Interviewer: What is the target?

Designer: A small DUF951 domain-containing protein from Bacillota. The site spans several strands, their neighbouring loops and a partly helical stretch near the C-terminus. Every structure and outcome here is computed from modelled complexes, not measured.

Interviewer: The target reads: MKFHIGDVVEMKKKHPCGSFEWEIWRMGADFGIKCLGCGRKVMIPRSKFEKSVKKIVKCIQPEDLEKPADK

The starting nanobody, numbered sequentially like the target, reads: QVQLAESGGGLVQAGGSLRLSCAASGRGFHILAMGWFRQAPGKERDFVAGIIWASDSTYYADSVKGRFTITRDNYKNTLYLQMDSLKPEDTAVYYCKGIIYDTSRGSTYDVWGQGTLVTVSS

The predicted pose of the binder on its target:
Amino acid sequence: MKFHIGDVVEMKKKHPCGSFEWEIWRMGADFGIKCLGCGRKVMIPRSKFEKSVKKIVKCIQPEDLEKPADK
Amino acid sequence: QVQLAESGGGLVQAGGSLRLSCAASGRGFHILAMGWFRQAPGKERDFVAGIIWASDSTYYADSVKGRFTITRDNYKNTLYLQMDSLKPEDTAVYYCKGIIYDTSRGSTYDVWGQGTLVTVSS
């Protein structure tokens, strides 16, 4: 599974705030992720992050910015 | 619902500068990305510049590279476009676009501003 900074992922386990969705703000040996339910930022090891992800729910690409309007 | 409000448009002489702002307001949201588009009379709405909010990575249309600078203020939820060395060809309505995560719905959606007119006279 390939990740990018700015992606929204669904985690296998719910955060105490009730949300499953997190935004990636840092990648590397540790991942920086932000809970999109409450805004909490955490750092976790890459291997732990990859085991915890259920799926990528939004992948922000340069082409998403470059589209003029939806049809 | 998130709303985008553009400001800073106006009339300027060729070679001049303007700074556009776009403020995002609302409850329970996170900005994933924002950008500027423009639409000249009789033309399609074209991409100008964009930013990935989390990484602060910026992207520019070839026609504006070196003249325009996109920036953001994360505290104010505000996007900026500094436009320098303006040309008559830059005359257009400039639109702010946001890619927004809605915290209450747990979903992502696009939102557009109403636009701000930039006129560059020769």

Each candidate modifies the baseline, the best design so far. What about I99->Q in CDR3, where isoleucine rests against target D64?

Designer: It underperforms in silico. No reliable binding arrangement emerges, so the cause is unclear.

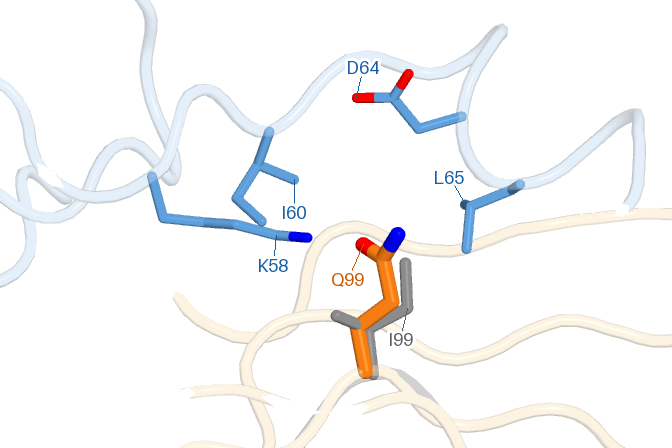
I99->Q near target K58, I60, D64 and L65, with the old side chain gray, the new one orange and target residues blue. Dashes in these pictures mark polar contacts in a single prediction; a bond that most other predictions lack is treated as absent in the text.

Interviewer: And S55->G in CDR2? That serine lies against target I5.

Designer: This is expected to help, and G55 enters the baseline. Glycine only grazes I5, but binder A54 gains target E23 and binder F37 gains target L65, which binder I52 releases. Glycine's flexibility may let the loop settle differently.

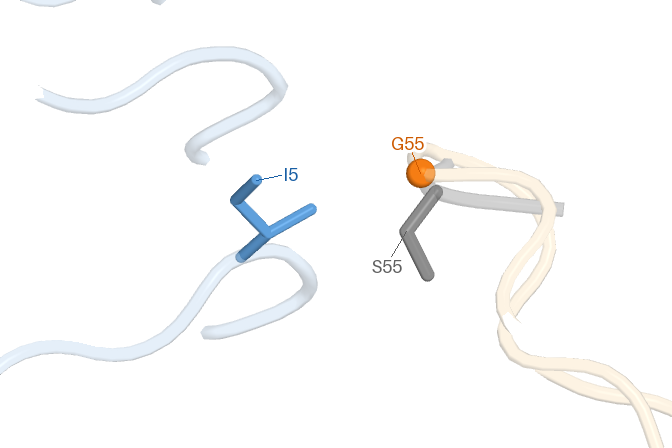
S55->G beside target I5.

Interviewer: Take L32->I with T103->S. CDR1's leucine contacts target V8 and I60, while CDR3's threonine brushes L36 and G37.

Designer: The pair underperforms badly in silico. Binder I32 keeps I60 but loses V8, and S103 just skims L36. Branching nearer the backbone may cost position 32 its reach, though neither change is isolated.

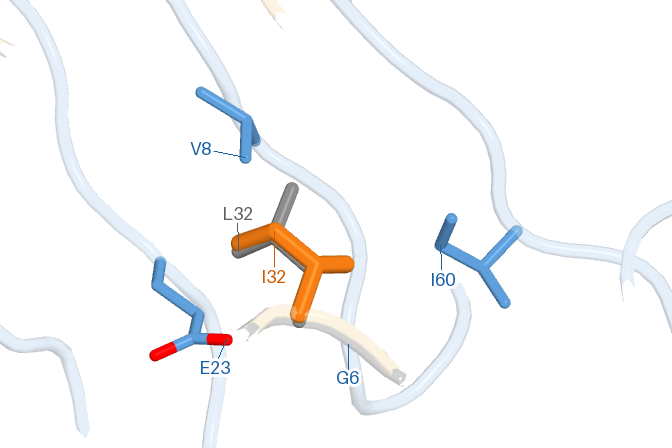
L32->I among target G6, V8, E23 and I60.

Interviewer: What if that lightly touching threonine changes alone, T103->Y?

Designer: It is expected to hurt considerably. The tyrosine does lie against target L36, so the contacts don't explain the drop.

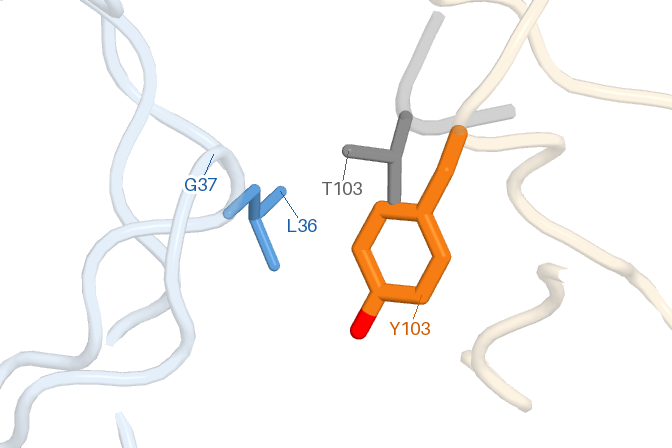
T103->Y beside target L36 and G37.

Interviewer: How about I31->L and A54->Q? CDR1's isoleucine grazes target E23, and CDR2's alanine sits against E23 and W25.

Designer: Together they underperform severely in silico, with no dependable placement. Glutamine may be too long for alanine's space, but either change could be responsible.

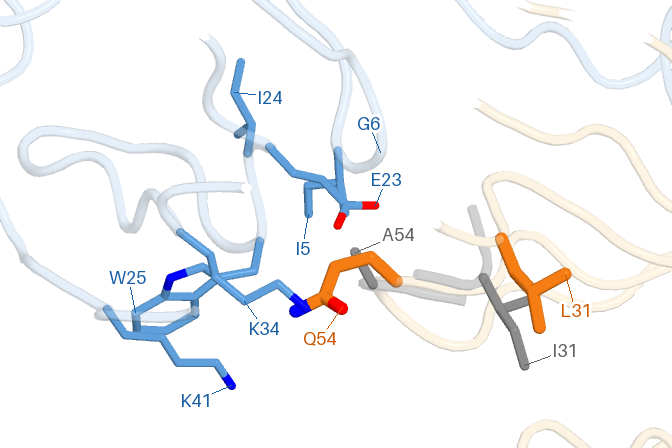
A54->Q and I31->L near target E23, I24 and W25.

Interviewer: Consider G50->L with Y101->P. CDR2's glycine hardly reaches target L65. CDR3's tyrosine contacts L36 and hydrogen-bonds to E21.

Designer: They are expected to hurt greatly, and the complex becomes uncertain. Proline lacks tyrosine's aromatic ring and hydroxyl and constrains the backbone, while leucine adds bulk where there was none. Either might disrupt the fit.

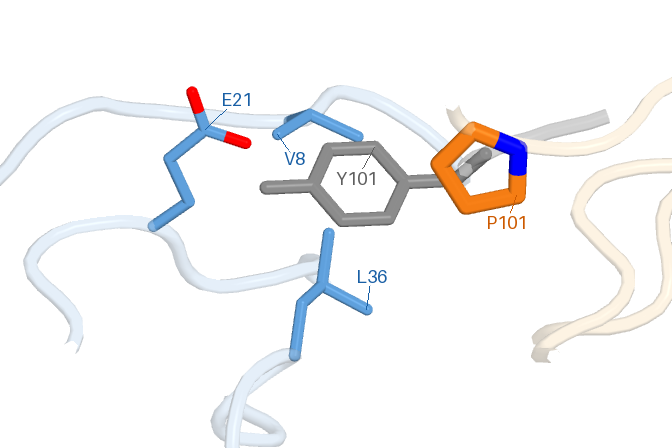
Y101->P near target V8, E21 and L36.

Interviewer: And H30->D? This CDR1 histidine touches target K34 and L36, and hydrogen-bonds to L36's backbone.

Designer: Aspartate underperforms by a wide margin in silico, leaving no convincing complex. A nearby lysine might seem inviting, but a carboxylate probably cannot replace a ring that both covers leucine and donates hydrogen bonds.

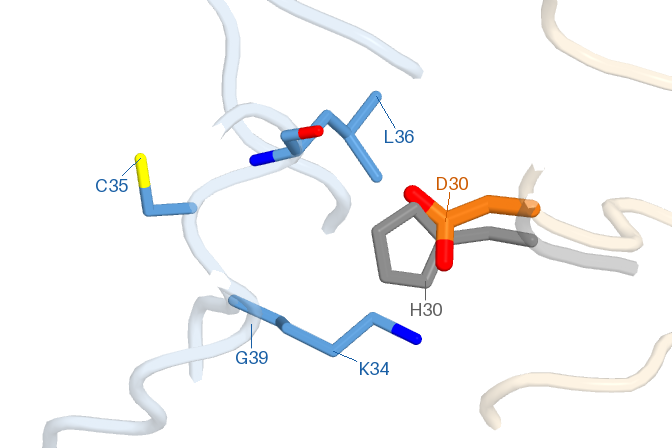
H30->D near target K34, C35 and L36.

Interviewer: What does L32->R do to the leucine's place against target V8 and I60?

Designer: It is expected to hurt substantially. Arginine keeps both contacts, hydrogen-bonds to G6's backbone and forms a salt bridge with E23. Those gains may not repay the cost of partly burying a charge.

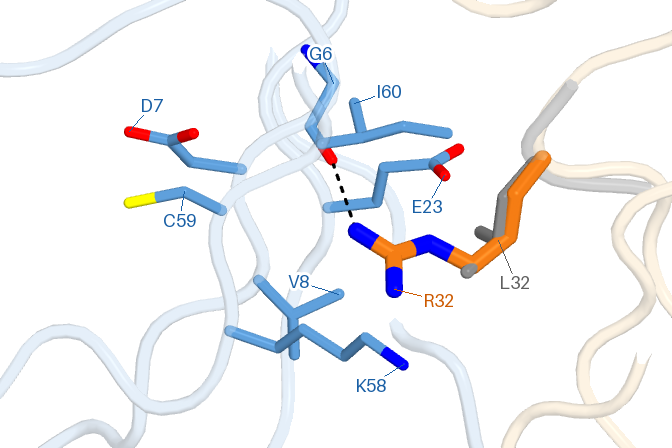
L32->R among target G6, V8, E23 and I60.

Interviewer: Now Y59->Q, I99->Q and G106->N. CDR2's tyrosine rests on target P62. In CDR3, the isoleucine now contacts I60 and D64, and the glycine brushes E21.

Designer: This candidate underperforms heavily in silico. Binder Q59 stays on P62, Q99 moves to L65, and N106 skims S19 and E21. Binder K97 loses its hydrogen bond to target D64's backbone, and binder W112 leaves target P68. The glutamines gain no hydrogen bonds, so those losses may go uncompensated.

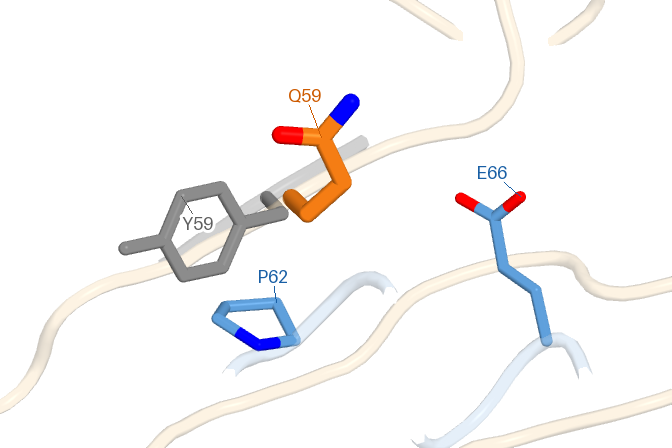
Y59->Q near target P62 and E66.

Interviewer: What about A54->M, where alanine meets target E23 and W25?

Designer: The change is expected to hurt. Methionine keeps both and also reaches K34 and K41, so more contact is not automatically better. A compact side chain may seat the loop more comfortably.

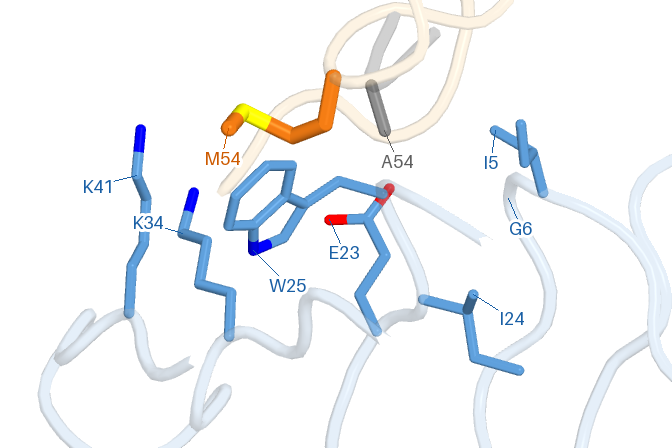
A54->M with target E23, W25, K34 and K41.

Interviewer: Suppose A54->M comes with I99->F, replacing the isoleucine against target I60 and D64.

Designer: That underperforms sharply in silico, and the nanobody finds no trustworthy position. Methionine alone keeps a defined complex, which suggests that phenylalanine's bulk adds trouble, at least in this pairing.

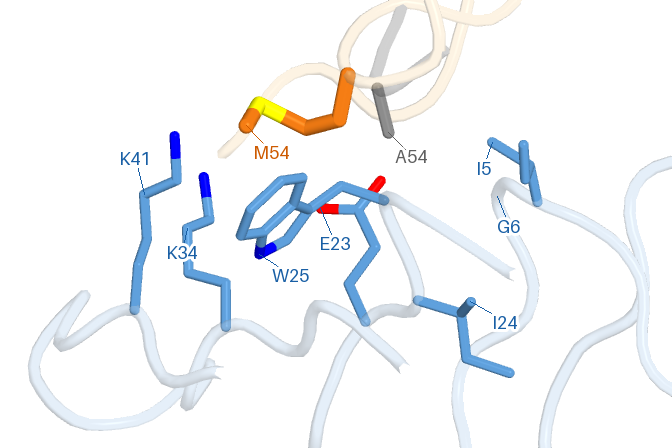
A54->M near target E23, W25 and K34.

Interviewer: And Y101->I with T108->S in CDR3? Tyrosine holds target E21 and L36, while threonine grazes K58.

Designer: Expect them to hurt markedly. Binder S108 rests against K58, and I101 keeps L36 but loses E21. The missing hydrogen bond from tyrosine is a plausible cause, though serine could contribute.

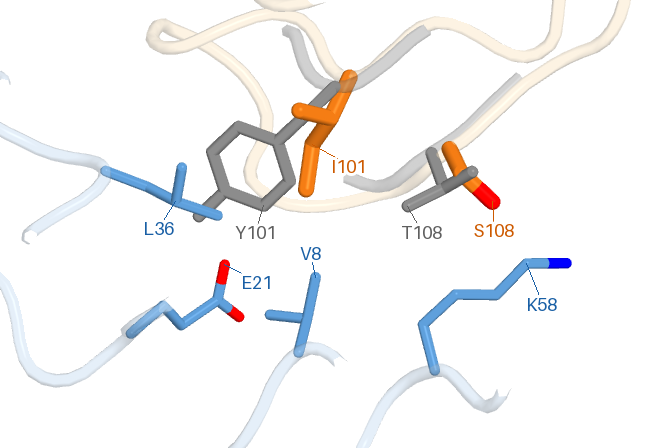
Y101->I and T108->S with target E21, L36 and K58.

Interviewer: Take Y59->Q, I99->Q and D110->L. Tyrosine sits on target P62, isoleucine on I60 and D64, and the CDR3 aspartate has no lasting contact.

Designer: The trio outperforms the baseline in silico, and all three carry forward. The nanobody shifts. Binder Q59 keeps P62 and hydrogen-bonds to Q61 and E63's backbone. Binder Q99 bonds to the backbone of K58 and I60, and L110 lies against P68. Framework R45 gains a salt bridge with target E66, while binder L32 trades I60 for C59.

Interviewer: Why do the same glutamines fare differently here?

Designer: They come with D110->L instead of G106->N. Replacing an acid with leucine near the target's acidic tail may favor an arrangement where both amides find partners. Leucine never appears alone, so the credit belongs to the combination.

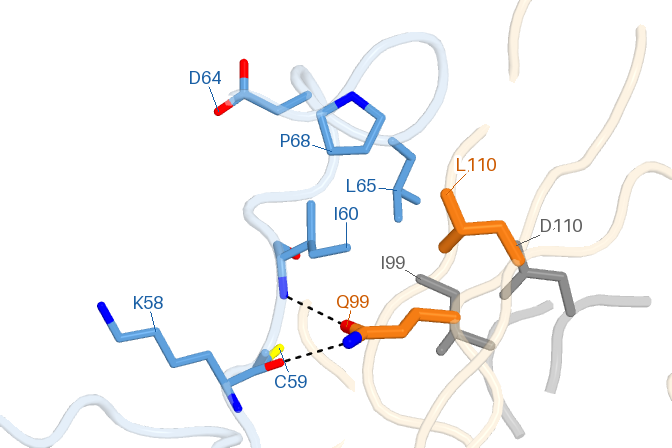
I99->Q and D110->L with target K58, I60, L65 and P68.

Interviewer: What about G35->R and G50->V? These CDR1 and CDR2 glycines brush target L65 and P62, respectively.

Designer: They are expected to hurt a great deal, and no credible complex forms. Having no side chains there may leave room for the target's helical stretch, which would also fit the earlier candidate with G50->L.

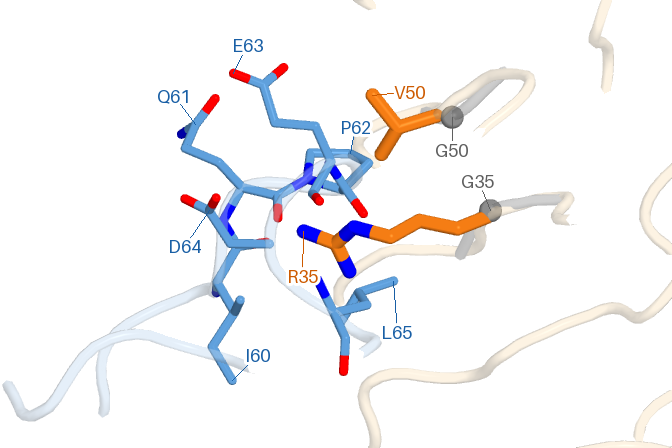
G35->R and G50->V, laid onto the baseline's pose, near target P62 and L65.

Interviewer: Consider L32->Q with T108->S. Leucine now contacts target V8 and C59, and threonine grazes V57.

Designer: In silico this outperforms the baseline, and both changes stay. Binder Q32 keeps V8 and hydrogen-bonds to the backbone of G6 and V57, while binder I52 gains target I5. Serine still only brushes V57. A neutral amide satisfying backbone groups is the likelier explanation, though it isn't isolated.

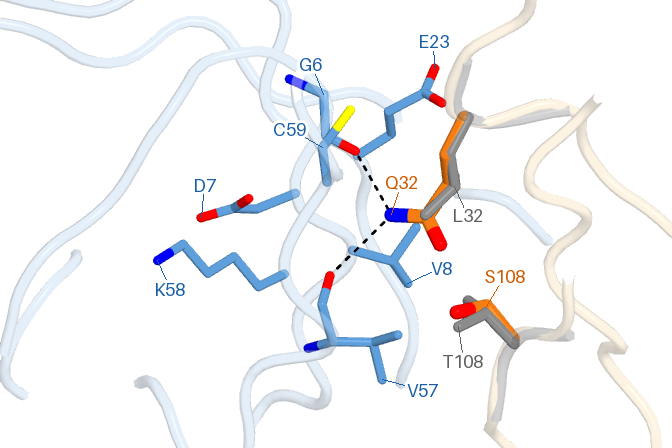
L32->Q and T108->S with target G6, V8 and V57.

Interviewer: And Q32->F, replacing the glutamine that touches target V8 and bonds to G6 and V57?

Designer: Phenylalanine underperforms drastically in silico. It contacts V8, V57, K58 and C59, but the hydrogen bonds vanish, and binder L110 loses target P68. A ring probably covers those backbone groups without satisfying them.

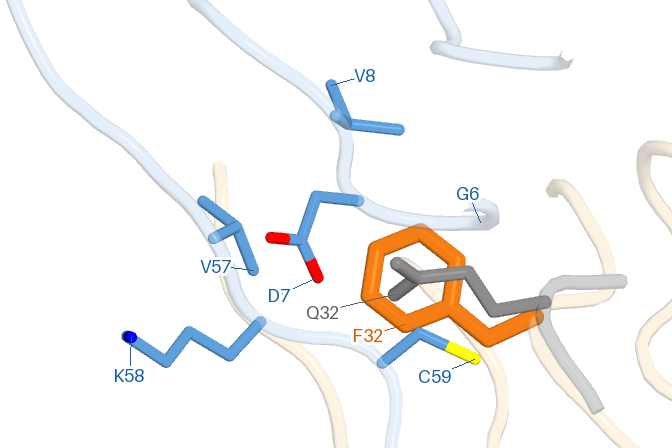
Q32->F among target G6, V8, V57 and C59.

Interviewer: How about A54->G, Q59->Y and Q99->D? Alanine touches target E23 and W25. Binder Q59 bonds to Q61 and E63, and Q99 to K58 and I60.

Designer: The set is expected to hurt severely, with no well-defined complex. It removes alanine's methyl group and both amides, and aspartate cannot normally donate hydrogen bonds to backbone carbonyls. Their individual costs can't be separated.

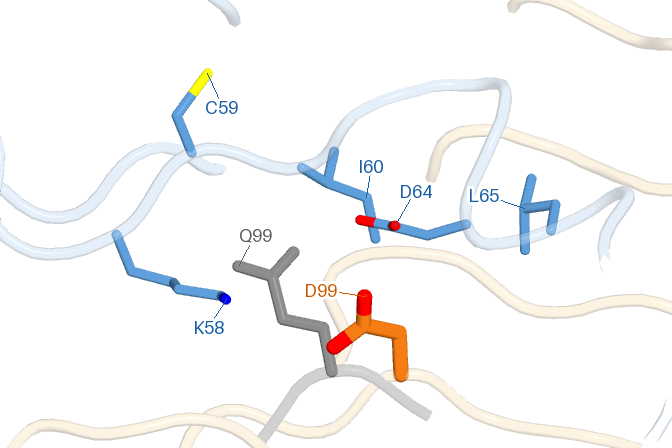
Q99->D near target K58, C59 and I60.

Interviewer: What of Q32->R with Q59->Y? Those glutamines bond to target G6 and V57, and to Q61 and E63.

Designer: The candidate underperforms greatly in silico, and its placement is unresolved. Arginine again may be too long or too charged, and tyrosine may not suit the shifted arrangement.

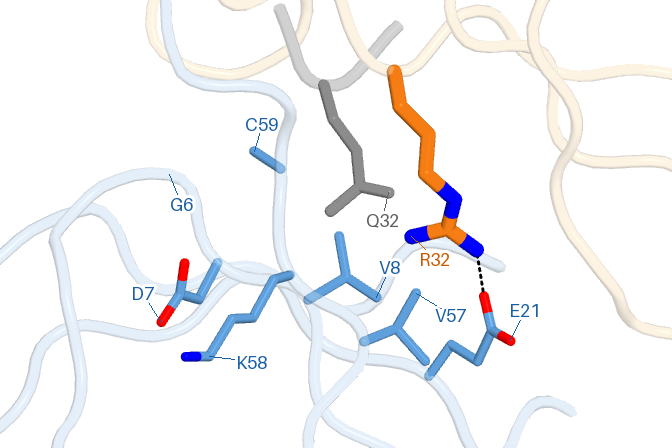
Q32->R near target G6, V8 and V57.

Interviewer: And Q32->E, at that same contact with target V8 and the G6 and V57 backbone?

Designer: It is expected to hurt substantially, and no reliable complex remains. Glutamate has nearly glutamine's shape but replaces its hydrogen-bond donor with a negative charge. That suggests the neutral amide matters more than size alone.

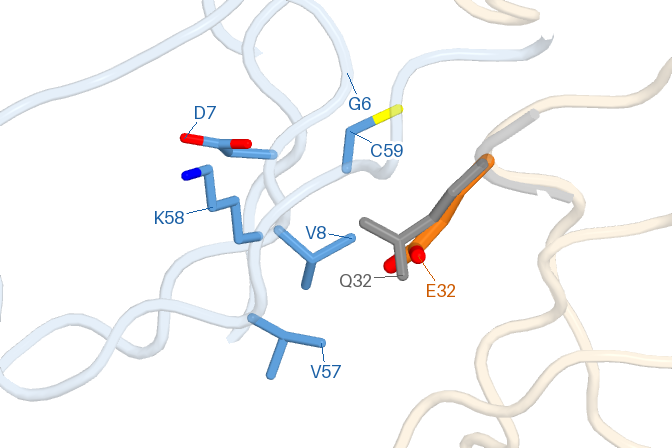
Q32->E, laid onto the baseline's pose, near target G6, V8 and V57.

Interviewer: Which design comes out best overall?

Designer: The one carrying L32->Q, S55->G, Y59->Q, I99->Q, T108->S and D110->L. It far outperforms the start in silico, and its interface is predicted with confidence.

Its sequence is: QVQLAESGGGLVQAGGSLRLSCAASGRGFHIQAMGWFRQAPGKERDFVAGIIWAGDSTQYADSVKGRFTITRDNYKNTLYLQMDSLKPEDTAVYYCKGQIYDTSRGSSYLVWGQGTLVTVSS

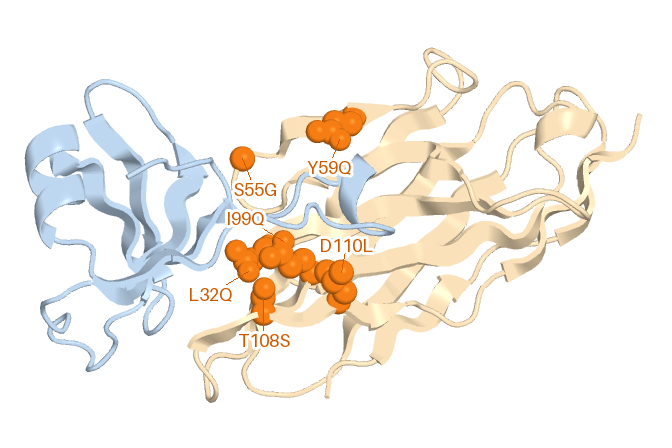
The final complex, with the target pale blue, the binder pale orange and side chains that differ from the start as orange spheres.

Interviewer: So what does this target want from a binder?

Designer: The predictions favor neutral amides facing its backbone: binder Q32 at target G6 and V57, Q99 at K58 and I60, and Q59 at E63. The latter two are favored in combination with binder L110, which covers target I60, L65 and P68.

They also favor keeping binder H30 against target L36, and binder Y101 reaching L36 and E21. Binder F37, F47, I52, K97 and W112 help cradle the stretch from target P62 to E66. Small residues suit CDR2, with alanine at 54 and glycine at 55.

The predictions argue against charge or an aromatic ring at binder position 32, aspartate at 30, tyrosine at 103 and long side chains at 54. They also discourage filling in binder G35 and G50, although that evidence comes only from combined changes.